The target is a GntR C-terminal domain-containing protein from Bacillaceae.

Target sequence: MTNPTRDEILQAYDLRKNLEIMAAEQSIDRLDENDFAEMAKCIVEEKEALHAKNIMAYLKANQDFHMIYTKKCGNKFLIDFVEKLINQTSIYLILFDIFFEDSSAEPYGYKEHLDIVHLLKQKKRDELKLCLTNHYDNAINSLDIDKGYKDLSGIFNKG

Starting minibinder: SKEAIKVLEKFIKRIERRLDILQQLREMARELLKELNDDDDDDDDDDDDDDRERRKRQIRQMLEIAENFIEYLEEILEELERYLARMKRDDDDD

Here is the predicted structure of the unmutated complex.
Amino acid sequence: MTNPTRDEILQAYDLRKNLEIMAAEQSIDRLDENDFAEMAKCIVEEKEALHAKNIMAYLKANQDFHMIYTKKCGNKFLIDFVEKLINQTSIYLILFDIFFEDSSAEPYGYKEHLDIVHLLKQKKRDELKLCLTNHYDNAINSLDIDKGYKDLSGIFNKG
Amino acid sequence: SKEAIKVLEKFIKRIERRLDILQQLREMARELLKELNDDDDDDDDDDDDDDRERRKRQIRQMLEIAENFIEYLEEILEELERYLARMKRDDDDD
Repeated sequence: MTNPTRDEILQAYDLRKNLEIMAAEQSIDRLDENDFAEMAKCIVEEKEALHAKNIMAYLKANQDFHMIYTKKCGNKFLIDFVEKLINQTSIYLILFDIFFEDSSAEPYGYKEHLDIVHLLKQKKRDELKLCLTNHYDNAINSLDIDKGYKDLSGIFNKG
Repeated sequence: SKEAIKVLEKFIKRIERRLDILQQLREMARELLKELNDDDDDDDDDDDDDDRERRKRQIRQMLEIAENFIEYLEEILEELERYLARMKRDDDDD
């Protein structure tokens, strides 16, 4: 794929959302204190990357965070699909995110990751599903998909 | 129309920044693959081989995606630069 459409981006996030919910539900009884400590380290790294406006450091910490619980789901095919979708949506973040371009925007994604860790520790499955659903809905809404790079008509028509 | 030229120049700059970030991602992915390939010679444990191969597969997927979008942005940038050059010539012909 060399020219992503709005529908393709939304489909990738929708599938990532559903697969990560499945992975979190399958991993929730397998996580230990070392896993939670590593997730907390990723959240610190995310916060630092957001403060520094360092998108590459953010993407690495974000991927590491979601993979800690995903790797514990016990299904290697689910792990592989989640990894692929994290990689794909990381590129969409690079292409369409407005936070790293706009110094006035407030960073918020790491706070949702704190909620995810809390719910994983307490094994609150229904609340975790809702939290992850809202997390990815917020991620989609933070992207400038309709005003992004692939729609050149706005440049030529508004002159 | 000097306003249209400024809008287009700002958009080109945004694309150039995004292209630079993707190129950094590509180089990081290449370096990680090189490191993982060098580590293969020291490993006798089959479980470590599975984890290493999974990590290599993940990095190759990231590299392929990044390379596809680099090509995509390079094509867009070429079109926009040609259009900018035409706009500047038309503006100077007054």

All structures and outcomes here are computed, so every statement about binding is a prediction, not a measurement.

## Trial 1

What happens when the binder takes L25Y and N68E? Predicted binding improves, and the pair enters the baseline. In the binder's first helix, Leu25 rests only on target Met56. The larger Tyr25 also reaches Leu59, Ile91 and Ile94 and hydrogen-bonds to Gln63. Binder residue 68 only grazes target Met1 before and after, so tyrosine is the likelier cause, though it is not tested alone.

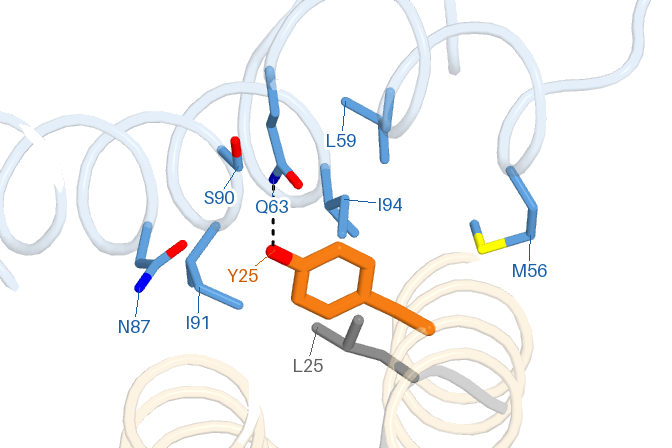
L25Y near target Met56, Leu59, Gln63, Ile91 and Ile94, with the old side chain gray, the new one orange and target residues blue. In every panel, a dashed line is a polar contact in that particular model; some don't hold up in repeat predictions, and the text doesn't count them.

## Trial 2

How do I65L and F69V fare in the second helix? Predicted binding is essentially unchanged, so the baseline stays. Leu65 keeps target Ile91 and trades Asn87 for Gln88. The small Val69 retains target Leu95 but gives up the ring's contacts with Met1, Pro4 and Ile91, a loss with no evident net cost.

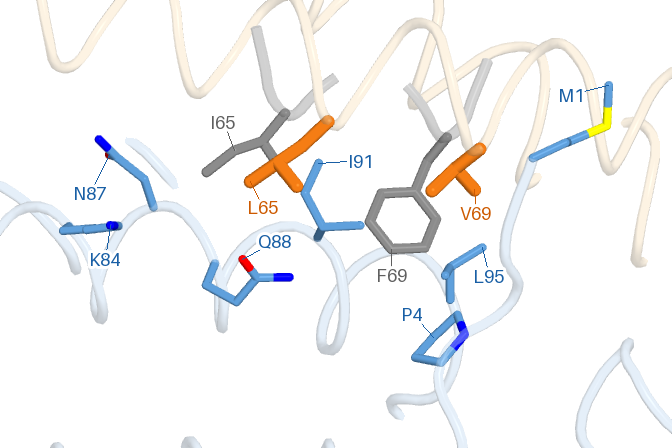
I65L and F69V near target Met1, Pro4, Asn87, Gln88, Ile91 and Leu95.

## Trial 3

What does shortening a side chain with Q58N do? Computed binding rises sharply, and the mutation is kept. Binder Gln58 lies against target Glu83, with a backbone hydrogen bond to Asn87. Asn58 instead hydrogen-bonds to Asp80 and Glu83 and packs against Glu83 and Lys84, while binder Arg54 settles onto target Ile79 and Asp80. The shorter amide seems to fit this charged patch more closely.

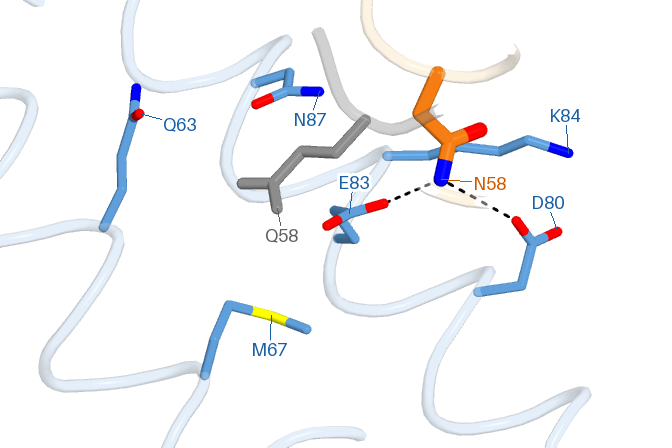
Q58N near target Asp80, Glu83, Lys84 and Asn87.

## Trial 4

What about M62N, one helical turn along? It is predicted to diminish binding and is dropped. Binder Met62 touches target Asn87 and Ile91, whereas the short, polar Asn62 reaches only Asn87. Binder Tyr25 also loses its hydrogen bond to target Gln63. Reduced cover over the hydrophobic Ile91 may explain the decline.

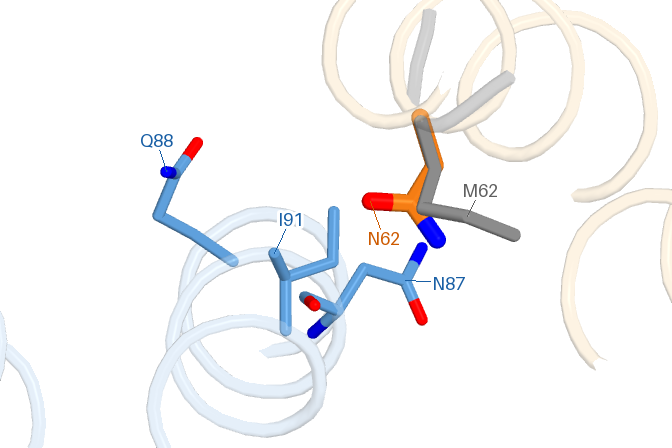
M62N near target Asn87, Gln88 and Ile91.

## Trial 5

How does the calculation treat Y25F with R55A? It strongly disfavors them, and neither is kept. Binder Phe25 preserves the ring's hydrophobic contacts but has no hydroxyl to bond with target Gln63. Binder Arg55 only brushes target Glu83, and Ala55 has no lasting contact. Binder Arg18 also loses a backbone hydrogen bond to target Ile94. The missing hydroxyl may contribute, but the mutations are not separated.

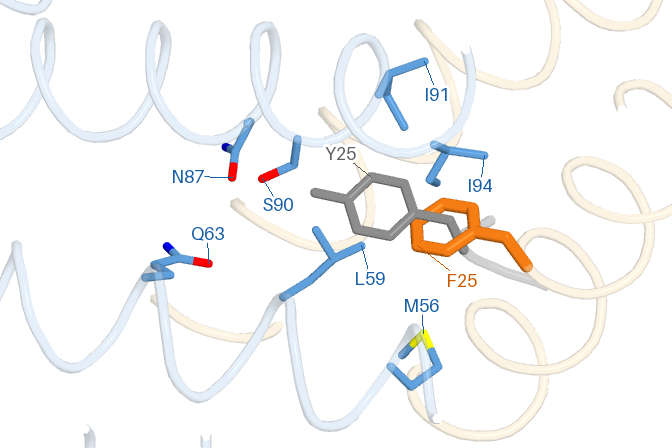
Y25F near target Met56, Leu59, Gln63, Ile91 and Ile94.

## Trial 6

What follows from enlarging a ring with Y72W? The design is a better predicted binder and becomes the baseline. Binder Tyr72 lies on target Thr2 and Asn3, while Trp72 spans Asn3, Pro4 and Tyr149. Binder Leu22, Leu73 and Leu80 gain contacts with target Ile91, Tyr149 and Leu152, respectively. The broad indole probably helps by bridging the target's N-terminal loop and C-terminal helix.

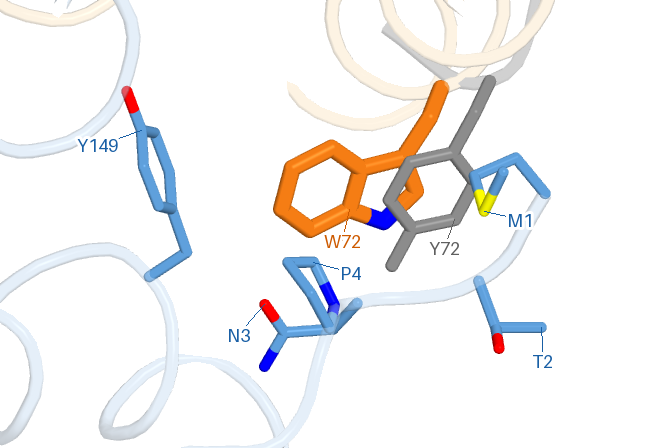
Y72W near target Thr2, Asn3, Pro4 and Tyr149.

## Trial 7

Does E68H make a difference? Predicted binding holds level, and Glu68 stays. Binder Glu68 rests on target Met1, whereas His68 merely skims Thr2. This contact at the tip of the target's chain appears to matter little.

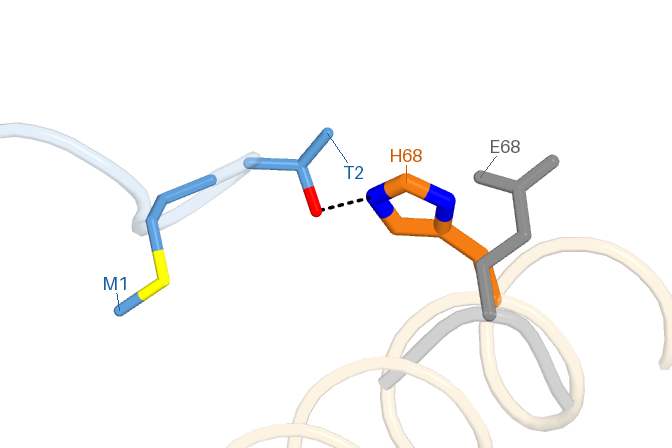
E68H near target Met1 and Thr2.

## Trial 8

What is the effect of I15L with D51N? Computed binding goes down, so both are discarded. Binder Ile15 packs against target Tyr149, but the differently branched Leu15 finds no steady partner. Neutralizing binder Asp51 removes its salt bridge to target Lys71. Binder Leu73 and Leu80 also let go of target Tyr149 and Leu152. Either mutation could be responsible.

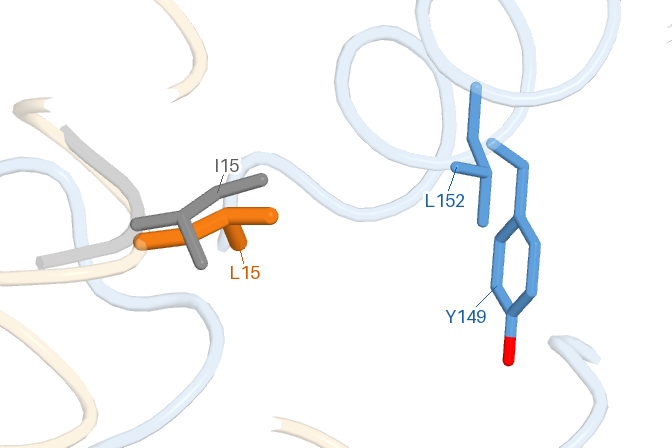
I15L near target Tyr149 and Leu152.

## Trial 9

And if E68H is paired with E79A? Predicted binding stays about the same, as does the baseline. Binder His68 touches target Met1 as glutamate does, and Ala79 keeps Glu79's contact with target Phe156. Neither acidic group appears essential.

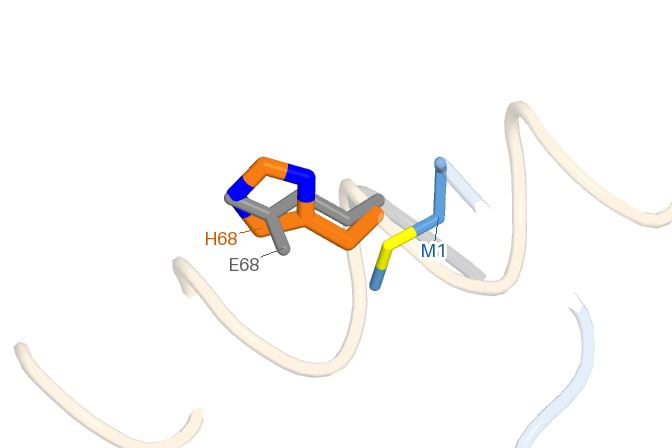
E68H beside target Met1.

## Trial 10

How do R14Y and L22I play out in the first helix? They make a poorer predicted binder and are set aside. Binder Arg14 forms a salt bridge with target Glu101. Tyr14 exchanges this for a hydrogen bond to the Leu95 backbone and contact with Lys147. Binder Ile22 barely reaches target Ile91 and Ile94, where Leu22 sits snugly. Lost charge pairing and looser packing are both plausible causes.

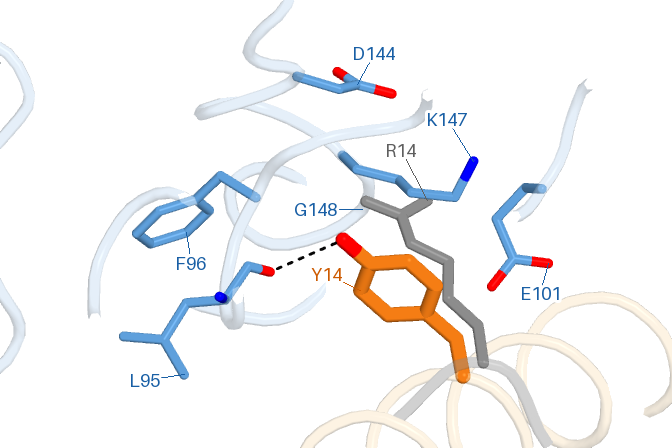
R14Y near target Leu95, Glu101 and Lys147.

## Trial 11

What does the hydrophobic substitution R54I bring? Predicted binding falls steeply, so Arg54 remains. The binder's arginine lies along target Ile79 and Asp80 and forms a salt bridge with Glu83, which Ile54 only grazes. The salt bridge from binder Asp51 to target Lys71 disappears too. This acidic patch seems to need arginine's reach and positive charge.

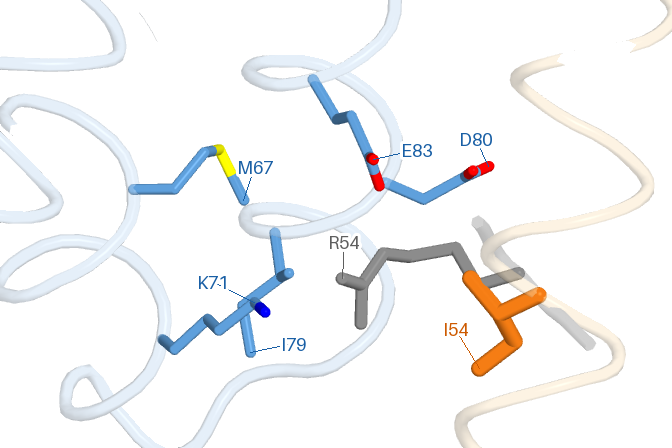
R54I near target Lys71, Ile79, Asp80 and Glu83.

## Trial 12

What happens with L22F? Computed binding drops substantially, and the mutation is rejected. Binder Phe22 keeps leucine's contacts with target Ile91 and Ile94 and adds Leu95. However, binder Tyr25 loses target Leu59 and Gln63, and binder Arg18 shifts a backbone hydrogen bond from target Asp97 to Leu95. The bulky ring probably displaces its neighbors.

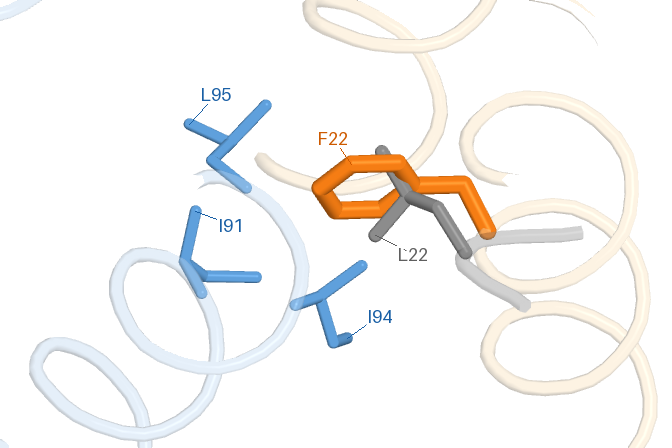
L22F near target Ile91, Ile94 and Leu95.

## Trial 13

How does the design respond to L73Y and E79K? It is a much poorer predicted binder, so the baseline stands. Binder Leu73 touches target Leu95 and Tyr149, but Tyr73 keeps only Leu95. Binder Lys79 loses Glu79's contact with target Phe156, and binder Arg18 trades backbone hydrogen bonds with target Ile94 and Asp97 for one with Leu95. Crowding by tyrosine is plausible, though the charge reversal may share the blame.

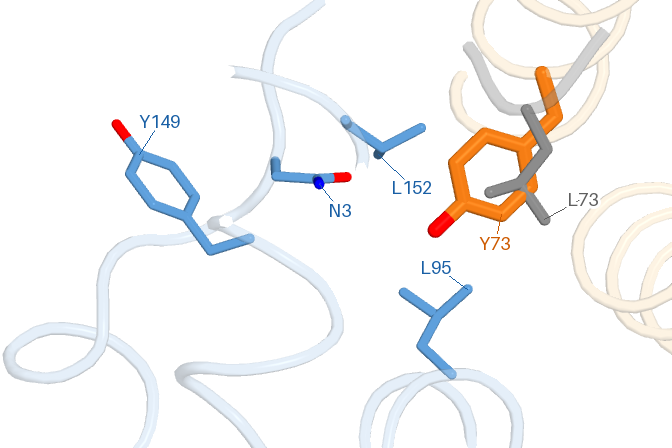
L73Y near target Leu95 and Tyr149.

## Trial 14

What comes of the smaller side chains in M28V and F69L? Predicted binding is greatly reduced, and both are dropped. Binder Val28 keeps target Met56 but loses methionine's reach to Lys60. Binder Leu69 holds only target Leu95, giving up Met1, Pro4 and Ile91. Val69 sheds the same contacts in trial 2 without a net penalty, which points tentatively to position 28, although the accompanying mutations and baselines differ.

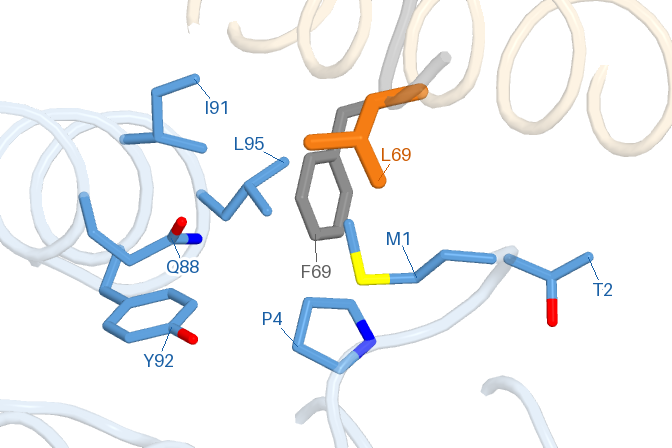
F69L near target Met1, Pro4, Ile91 and Leu95.

## Trial 15

Do I21L and R55Q shift the prediction? Computed binding hardly moves, so neither is adopted. Binder Leu21 keeps target Ile55 and swaps Ile94 for Met56, apparently an even hydrophobic trade. Binder Gln55, like arginine, only brushes target Glu83, suggesting that a positive charge is dispensable here.

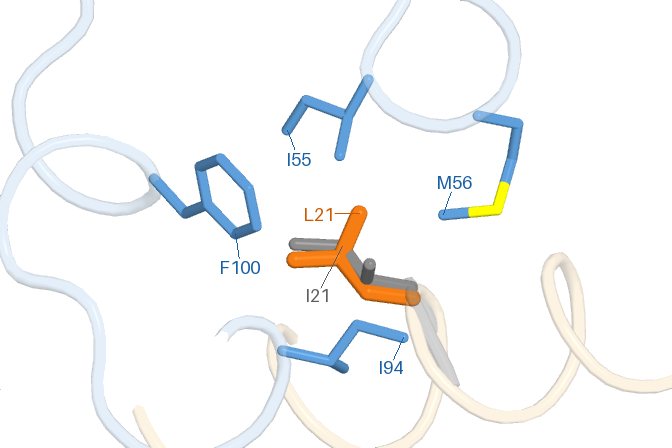
I21L near target Ile55, Met56 and Ile94.

## Trial 16

What does Y83L do near the binder's C-terminus? Predicted binding is unaffected, and Tyr83 stays. Either binder side chain packs against target Ile155, so this contact does not seem to require a ring.

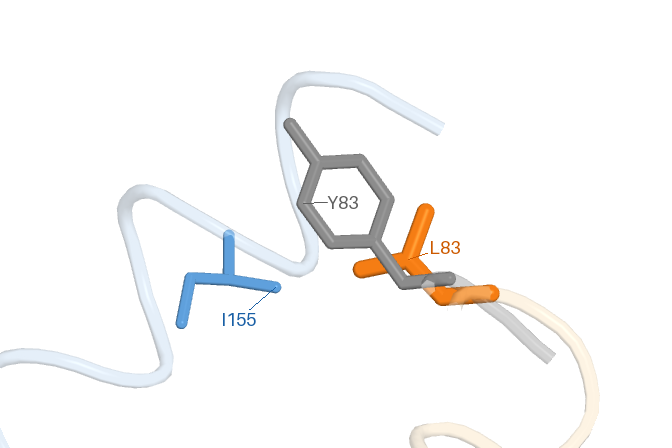
Y83L beside target Ile155.

## Trial 17

How does M62N fare now that the baseline carries Trp72? This time predicted binding is about unchanged, and Met62 is retained. Both binder side chains touch only target Asn87, so there is no Ile91 contact to lose, which may explain the difference from trial 4. Binder Tyr25 again loses its bond to target Gln63 while gaining contact with Ser90, so breaking that bond is not always costly.

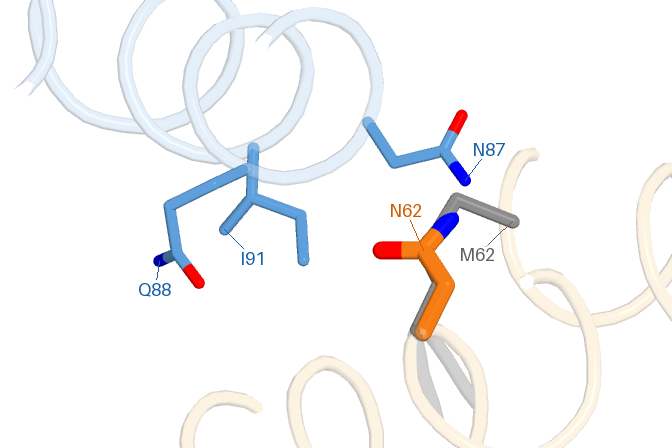
M62N near target Asn87, Gln88 and Ile91.

## Trial 18

What if M62N and Y83L are combined? The calculation shows no clear preference, and the baseline is kept. Binder Asn62 still touches target Asn87, while binder Leu83 slips off target Ile155. That outlying contact appears to contribute little.

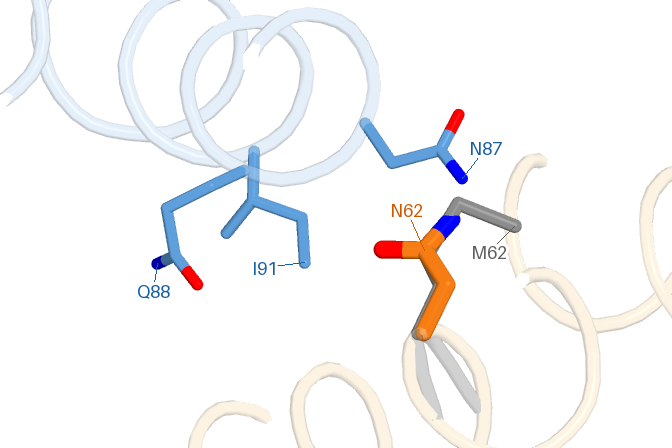
M62N near target Asn87, Gln88 and Ile91.

## The final design

The best design carries L25Y, Q58N, N68E and Y72W. Its interface is modeled with confidence, and it is a far better predicted binder than the start.

Final sequence: SKEAIKVLEKFIKRIERRLDILQQYREMARELLKELNDDDDDDDDDDDDDDRERRKRNIRQMLEIAEEFIEWLEEILEELERYLARMKRDDDDD

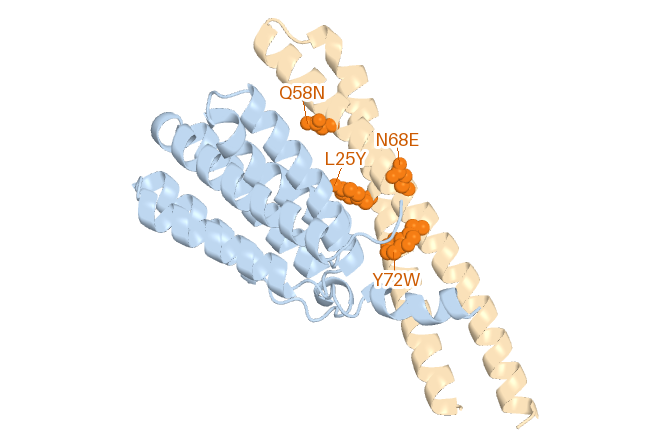
The final complex, with the target pale blue, the binder pale orange and side chains that differ from the start as orange spheres.

## What the predictions favor

Against the target's hydrophobic surface of Met56, Leu59, Ile91, Ile94 and Leu95, the predictions favor a close fit: tyrosine at binder position 25 and leucine at 22, where phenylalanine fares badly. Tryptophan at 72 is favored for linking target Pro4 and Tyr149. Binder Ile15, Met28 and Leu73 are worth keeping, though the evidence comes only from paired mutations.

At target Asp80 and Glu83, the clearest preferences are for asparagine's short amide at binder position 58 and arginine's long, charged side chain at 54. The salt bridges from binder Arg14 to target Glu101 and from binder Asp51 to target Lys71 may also help, as may the hydrogen bonds from binder Arg18 to the target backbone.

Binder positions 21, 55, 65, 68 and 83 tolerate some substitutions, while results at 62, 69 and 79 vary with the other changes present. The predictions argue against removing charge partners, shortening side chains such as Met28 that reach across to the target, and adding rings where leucine already fits.